Changes to a nanobody against a bacterial DUF306 protein

The target was a bacterial DUF306 domain-containing protein: MGRGTGDPPINEAWHVVYLAGHPLPRLPNGRVPALRLDGESVRVSGFTGCNRLGGSYLLAGDSLEFIGLTTTRMACSQPGASVEMVLMQNLESVSHWRRKGKELELLDAKGALLVRLAPAEEEKPSS

The starting nanobody, numbered sequentially along its chain, was: EVQLVESGGGLVRAGGSLRLSCAASLRTSNLIIKGYGWFRQDPGKEREFVAAILAKSGSTSYPDSVKGRFTISKDNARNAVYLQMNNLKPEDTAVYYCAVLVWDPSTRELNRYWGQGTQVTVSS

Predicted structure:
């Protein structure tokens, strides 16, 4: 069943909008945790809420696995430190992906939601 | 530190079948195979992706040109990957390469290793 699947989530900028096991608070400097999967280099890059992250990924069908995830080593204050810890733990458990509307959901091997992401769009006026 | 041995290539008539095999030998026990793949190449062209299978999940991926005709499978216990090629067409003629992606936790490197290639020739 291909329902909920679509084009692979590569070459798109993503902002984290849900993180299982931890609230997603406002971070310093208004930054938002983010991910991008580069289709050419097969690398993942992003922002954890504190540090920049990097690594490799494998993608086949609806399966997705992050490999060799690492971060830069800036000292982290809260809440960025706990967001980073939980995000990195969740990413290590990712086994599948699916699209849901414009959003991307990353799931563990049992289908539980670990991370939800929304497209990173250009700034829009807020009311 | 990783050796790949391919077999199963040859000459077959259009409509026929072949099964390719590839076994990986890992020099040290800490190396972890993360995925297997098959690629093919005509002279003067870039290697073309043919099939992949993830070692952990067993999930597979194929381009439209082979989907439904080719099946990749694995045997983790033997560090082996297979490609069953059915309903072969002259366009499938190429040198076929197996590839493995290997994670080394000690160096934190993900490396791709290639086999020597095996010729597949499909005659009309």
């Amino acid at each position: 069943m291909g329902r909920g699947t679509g084009d692979p989530p590569i070459n798109e900028a993503w902002h984290v909008v849900y993180l299982a096991g931890h609230p997603l608070p406002r971070l310093p400097n208004g930054r938002v945790p983010a991910l991008r999967l580069d289709g050419e280099s097969v690398r993942v890059s992003g922002f954890t809420g504190c540090n920049r992250l990097g690594g490799s990924y494998l993608l086949a069908g609806d399966s997705l696995e992050f490999i060799g995830l690492t971060t830069t080593r800036m000292a982290c204050s809260q809440p960025g430190a706990s967001v980073e810890m939980v995000l990195m733990q969740n990413l290590e458990s990712v086994s599948h992906w699916r699209r849901k509307g414009k959003e991307l959901e990353l799931l563990d091997a049992k289908g539980a939601l670990l991370v939800r992401l929304a497209p990173a769009e250009e700034e829009k006026p807020s009311s | 530190e990783v050796q790949l041995v391919e077999s199963g290539g040859g000459l077959v008539r259009a409509g026929g079948s072949l099964r390719l095999s590839c076994a990986a030998s890992l020099r040290t026990s800490n190396l972890i195979i993360k995925g297997y793949g098959w690629f093919r190449q005509d002279p003067g062209k870039e290697r073309e992706f043919v099939a992949a299978i993830l070692a952990k999940s067993g999930s597979t991926s194929y381009p439209d040109s082979v989907k439904g005709r080719f099946t990749i499978s694995k045997d983790n216990a033997r560090n082996a990957v297979y490609l069953q090629m059915n309903n072969l067409k002259p366009e499938d003629t190429a040198v076929y390469y197996c590839a493995v992606l290997v994670w080394d936790p000690s160096t934190r490197e993900l490396n791709r290793y290639w086999g020597q290639g095996t010729q597949v020739t499909v005659s009309s």

All structures and binding effects here are model predictions, and experiments might show otherwise.

The predicted affinity conferred by R108K trailed that of the starting design. In the binder's CDR3, Arg108 had hydrogen-bonded to the backbone of target Leu69. The shorter lysine may have been unable to keep that bond, but the mutant could not be placed reliably on the target.

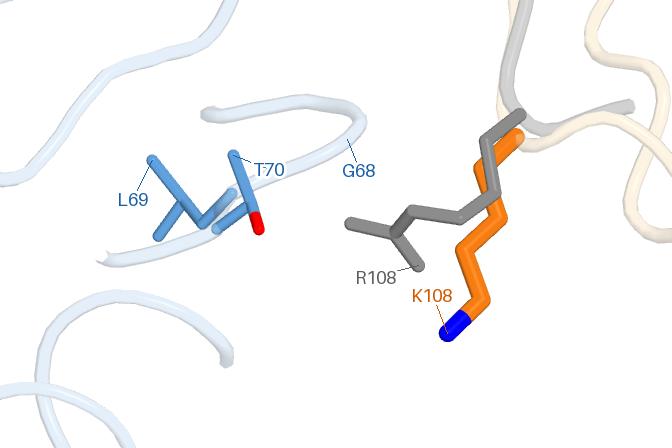
R108K is overlaid on the earlier pose, with the old side chain gray, the new one orange, and target Gly68, Leu69 and Thr70 blue. Only one of the repeated predictions is pictured each time, with dashes for its possible hydrogen bonds; only those that persist from model to model count as bonds in the text.

With K34V included, the binder was predicted to underperform the starting design. Lys34 in CDR1 had formed a salt bridge with target Glu65 and rested against target Ile67. The mutant's pose was uncertain, but a short, uncharged valine cannot form that bridge, a likely reason for the loss.

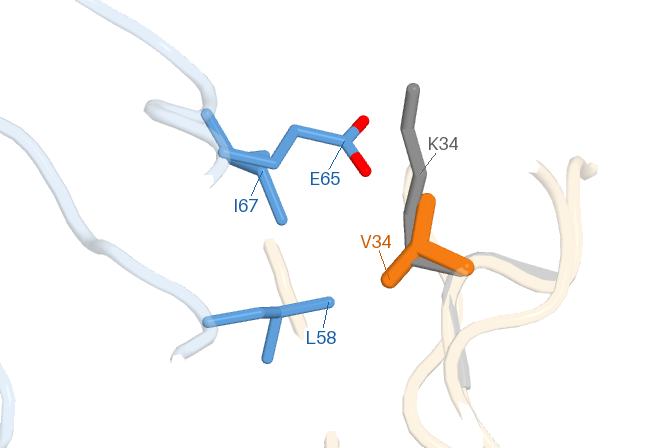
K34V is overlaid on the earlier pose beside target Leu58, Glu65 and Ile67.

With L101Q+L110Y, the binder was expected to bind less tightly. In CDR3, Leu101 had touched target Leu58, and Leu110 had lain against target Ser56 and Ile67. No dependable pose emerged, and neither change could be blamed alone.

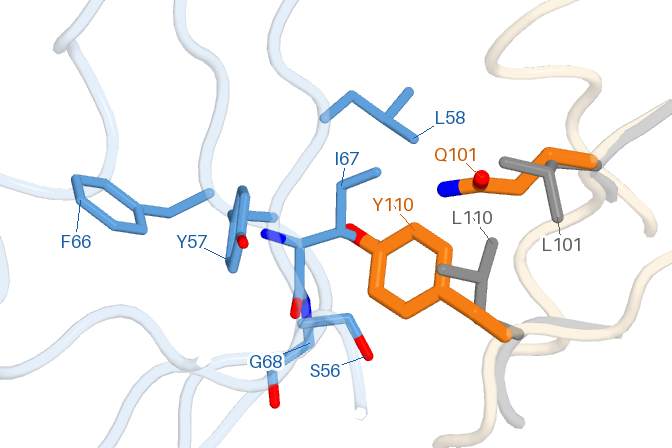
L101Q+L110Y is overlaid on the earlier pose near target Ser56, Leu58 and Ile67.

L101S made the binder bind the target far better in the model, and it became the running best. Serine kept leucine's contact with target Leu58. Elsewhere, binder Phe49 gained contact with target Ala60, and binder Leu54 with target Ser63 and Ser95. The benefit may therefore have come from a resettling of the wider interface.

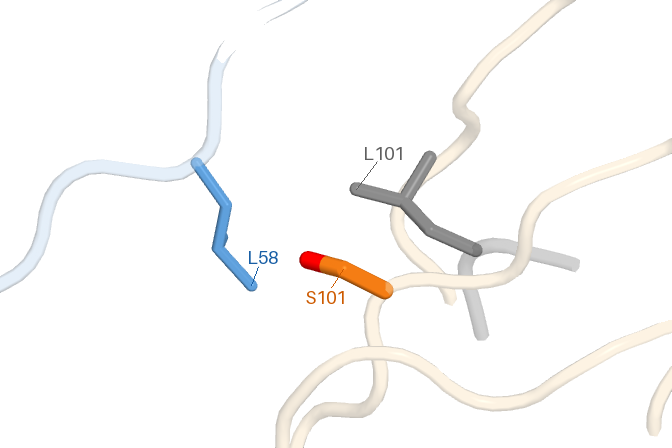
L101S is shown beside target Leu58.

What S61G did to predicted binding was weaken it greatly. Ser61 in CDR2 had hydrogen-bonded to the backbone of target Ala60 and Asp62 and pressed against target Gly61. Glycine only grazed this turn, suggesting that serine's hydroxyl or its less flexible backbone had helped hold the two together.

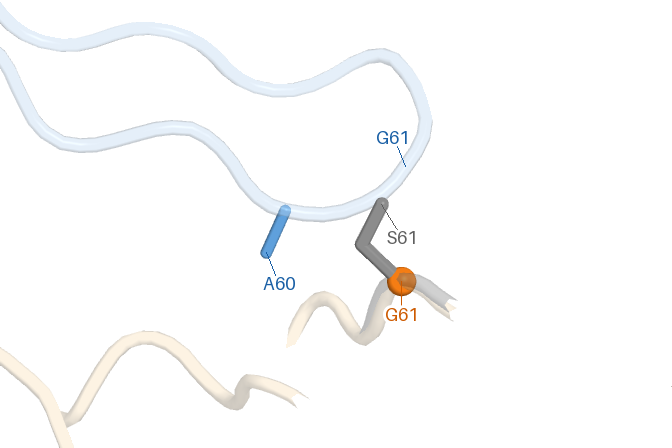
S61G is shown near target Ala60 and Gly61, with the old binder overlaid on the new pose.

With S59G+S101Y made, modelled binding improved, and both changes were carried forward. Ser59 in CDR2 had hydrogen-bonded to target His96, whereas glycine only brushed target Ala60 and Ser63. Binder Tyr101 still met target Leu58, so that position did not require a small residue. Target Ala60 gained packing from binder Leu54 and Ser61, while losing binder Phe49 and its hydrogen bond with Ser61. Neither change could be credited separately.

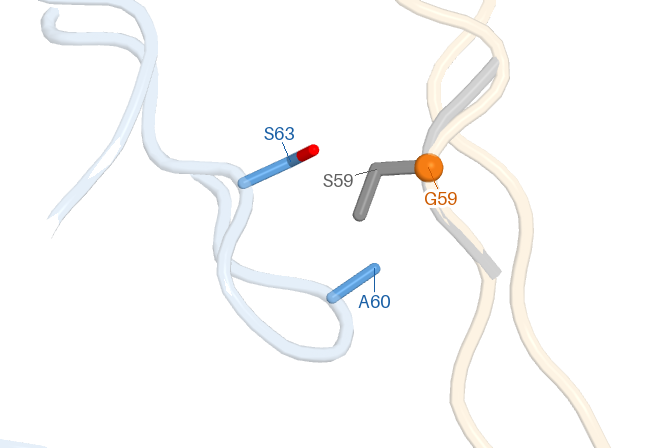
S59G is shown near target Ala60 and Ser63, with the old binder overlaid on the new pose.

The computed affinity conferred by L54V+T60S+Y101T fell far below that of the running best. In CDR2, Val54 kept target Leu58 and Ser63 but lost Ala60, while Ser60 turned a faint contact with target Gly61 into a hydrogen bond between backbones. Binder Thr101 lost its hold on target Leu58, the pose shifted, and binder Leu110 left target Ser56. The lost packing probably outweighed the new bond.

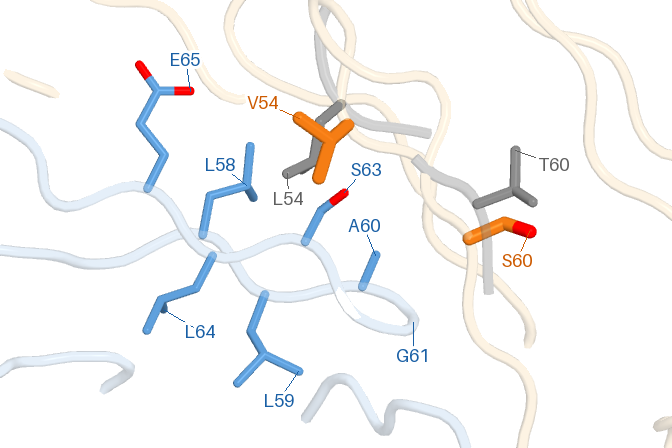
L54V+T60S is shown with target Leu58, Ala60, Gly61 and Ser63.

Carrying G35F+L54I+L110P, the binder was predicted to underperform the running best by a wide margin. Gly35 in CDR1 had scarcely reached target Leu58, a residue that binder Leu54 and Leu110 both leaned on. Phenylalanine might have crowded this cluster, or proline distorted CDR3, but without a trustworthy pose the cause stayed open.

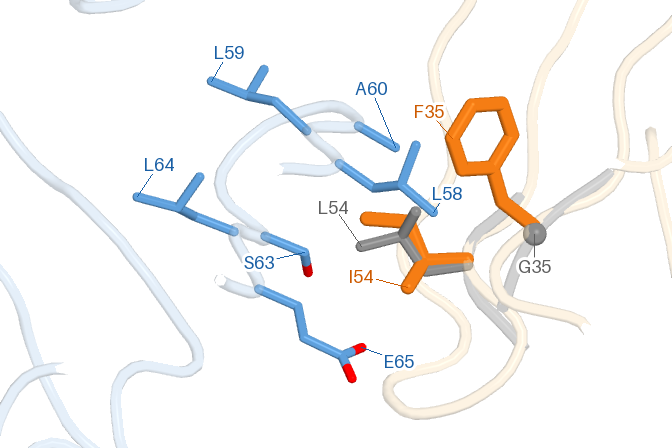
G35F+L54I is overlaid on the earlier pose near target Leu58, Ala60 and Ser63.

With L54F, the binder was expected to bind much less tightly. The ring kept leucine's contacts with target Leu58, Ala60 and Ser63 and added Leu59, Leu64 and Glu65. However, binder Lys34 lost its salt bridge to target Glu65. The extra bulk apparently disrupted a charge pair worth more than the added surface.

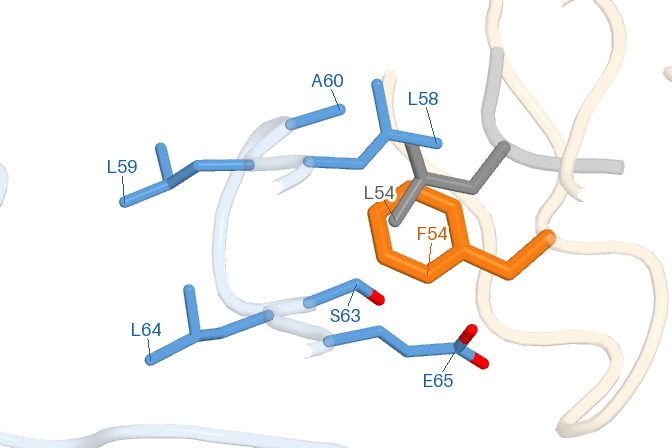
L54F is shown with target Leu58, Ala60, Ser63 and Glu65.

W103Y+P105I made little difference to predicted binding, and the running best stayed. In CDR3, Tyr103 covered target Ile67 and Gly68 as tryptophan had, suggesting that a smaller ring sufficed. Binder position 105 made no lasting contact either way. Binder Arg108 lost a hydrogen bond to the backbone of target Gly68 without evident net cost.

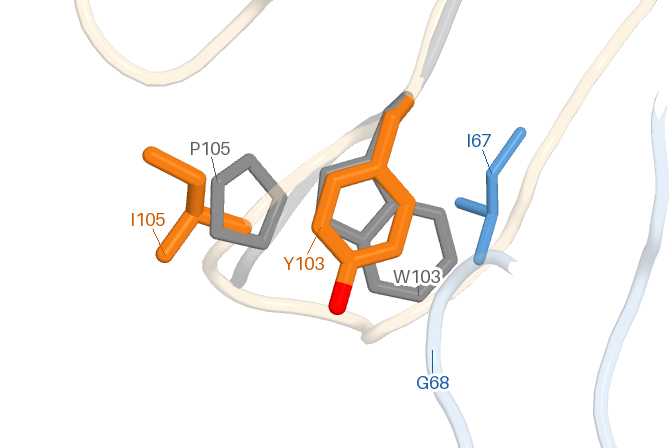
W103Y+P105I is shown with target Ile67 and Gly68.

What S57T+W103F+R108K did to computed binding was strengthen it, giving a new running best. In CDR2, Ser57 had only skimmed target Ser63 and Ser95, whereas Thr57 hydrogen-bonded to target Ser63 and nestled against it and His96. Binder Lys56 gained a hydrogen bond to target Ser95. Binder Phe103 stayed on target Ile67 and Gly68, and binder Lys108 traded arginine's backbone bond for contact with target Thr70. R108K had been unfavorable in the starting design, so its effect may have depended on its surroundings.

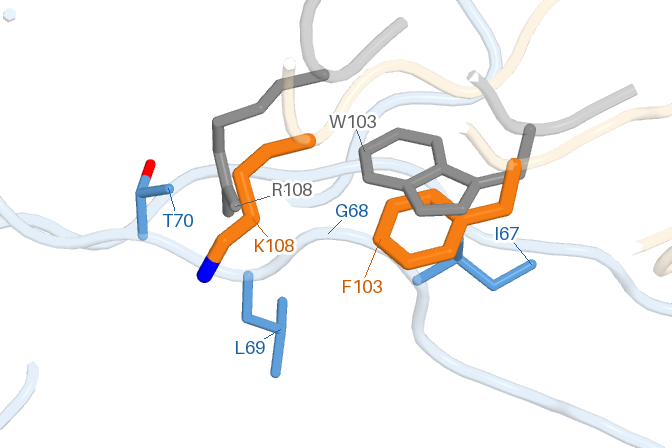
W103F+R108K is shown with target Ile67, Gly68, Leu69 and Thr70.

When T57S was made, modelled binding was essentially untouched, and the running best kept threonine. Serine retained the hydrogen bond to target Ser63 but lost the packing there and on His96. Binder Lys56 and Lys108 also let go of target Ser95 and Thr70, respectively. These lost contacts thus seemed dispensable, and the preceding gain probably owed more to W103F+R108K.

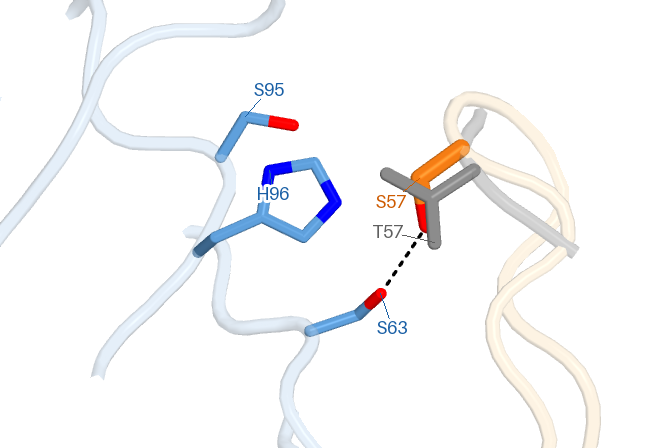
T57S is shown with target Ser63, Ser95 and His96.

The predicted affinity conferred by K56R+F103M trailed that of the running best. Binder Arg56 kept the bond to target Ser95 and added a salt bridge to target Glu65 and a hydrogen bond to the backbone of target Val94. Binder Met103 held target Ile67 but lost Gly68, and binder Lys108 left target Thr70. Losing the flat ring may have hurt, or arginine may have competed with binder Lys34 for the same glutamate.

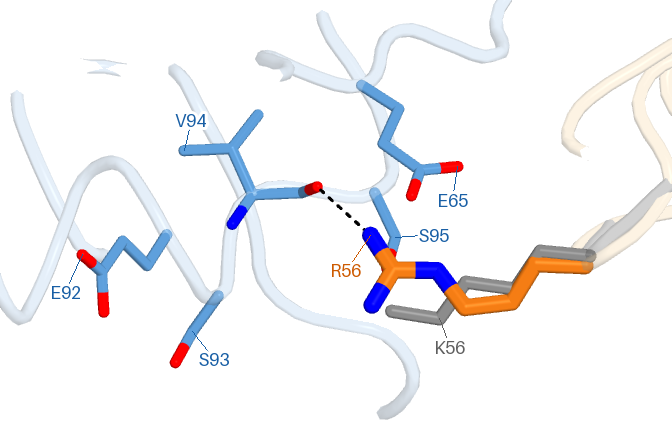
K56R is shown with target Glu65, Val94 and Ser95.

With N30S+G35Q+P105T included, the binder was expected to underperform the running best. Binder positions 30, in CDR1, and 105 had no stable target contact before or after. Binder Gln35 and Lys34 both came to rest on target Leu58, while binder Lys108 lost target Thr70. These contacts did not clearly explain the decline.

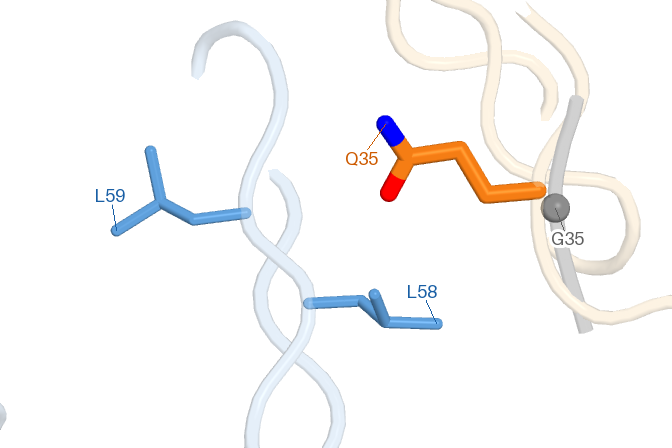
G35Q is shown with target Leu58 and Leu59.

With G35Q+P105T+S106V, the binder was expected to bind less tightly. Binder Gln35 again reached target Leu58, CDR3 positions 105 and 106 stayed unengaged, and the contact with target Thr70 was again lost. The shared G35Q+P105T was the likely cause, perhaps through altered loop shape, since glycine and proline have unusual backbone preferences.

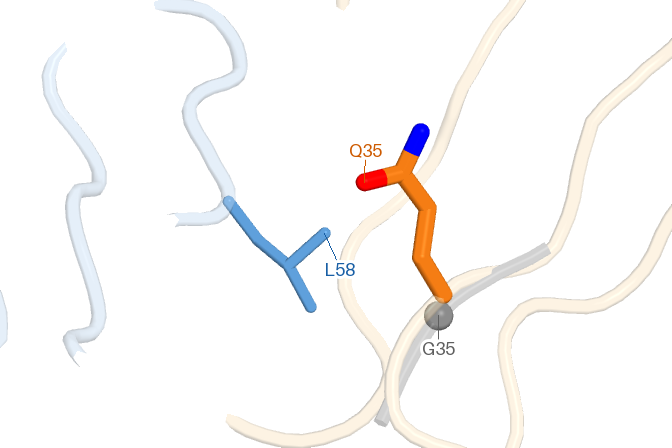
G35Q is shown beside target Leu58.

T57P made the binder bind the target far worse in the model. Binder Thr57 had hydrogen-bonded to target Ser63 and touched target His96, and the mutant could not be positioned with confidence. Since serine had been tolerated, proline's rigid backbone or lack of hydrogen-bond donors was a plausible cause.

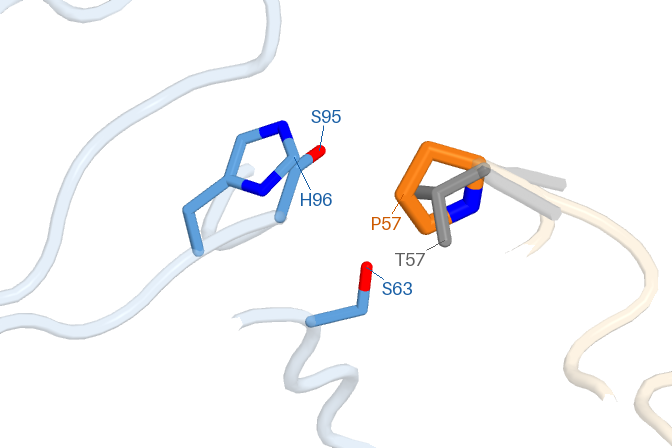
T57P is overlaid on the earlier pose near target Ser63, Ser95 and His96.

The best design overall carried S57T+S59G+L101Y+W103F+R108K. It had a confidently modelled interface and was predicted to bind far better than the start.

Its sequence was: EVQLVESGGGLVRAGGSLRLSCAASLRTSNLIIKGYGWFRQDPGKEREFVAAILAKTGGTSYPDSVKGRFTISKDNARNAVYLQMNNLKPEDTAVYYCAVYVFDPSTKELNRYWGQGTQVTVSS

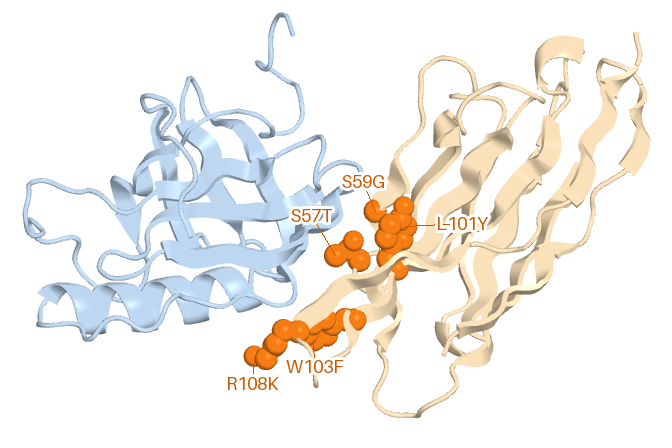
The final complex is shown with the target pale blue, the binder pale orange, and side chains that differ from the start as orange spheres.

The predictions favored a binder that covered target Leu58, Ala60 and Ile67 while pairing its own Lys34 with target Glu65. In the binder, leucine suited positions 54 and 110, and an aromatic ring suited 103. Serine and tyrosine at 101 both appeared in improved designs, each touching target Leu58. Small hydroxyl side chains suited CDR2, with serine at 61 and serine or threonine at 57, while the choice of arginine or lysine at 108 seemed to depend on context.

The predictions disfavored valine at binder position 34, phenylalanine at 54, proline at 57 and glycine at 61. Mutants replacing binder Gly35 or Leu110 also fared worse, though always alongside other changes. Added contacts alone were a poor guide to predicted affinity, especially when they came at the expense of the salt bridge to target Glu65.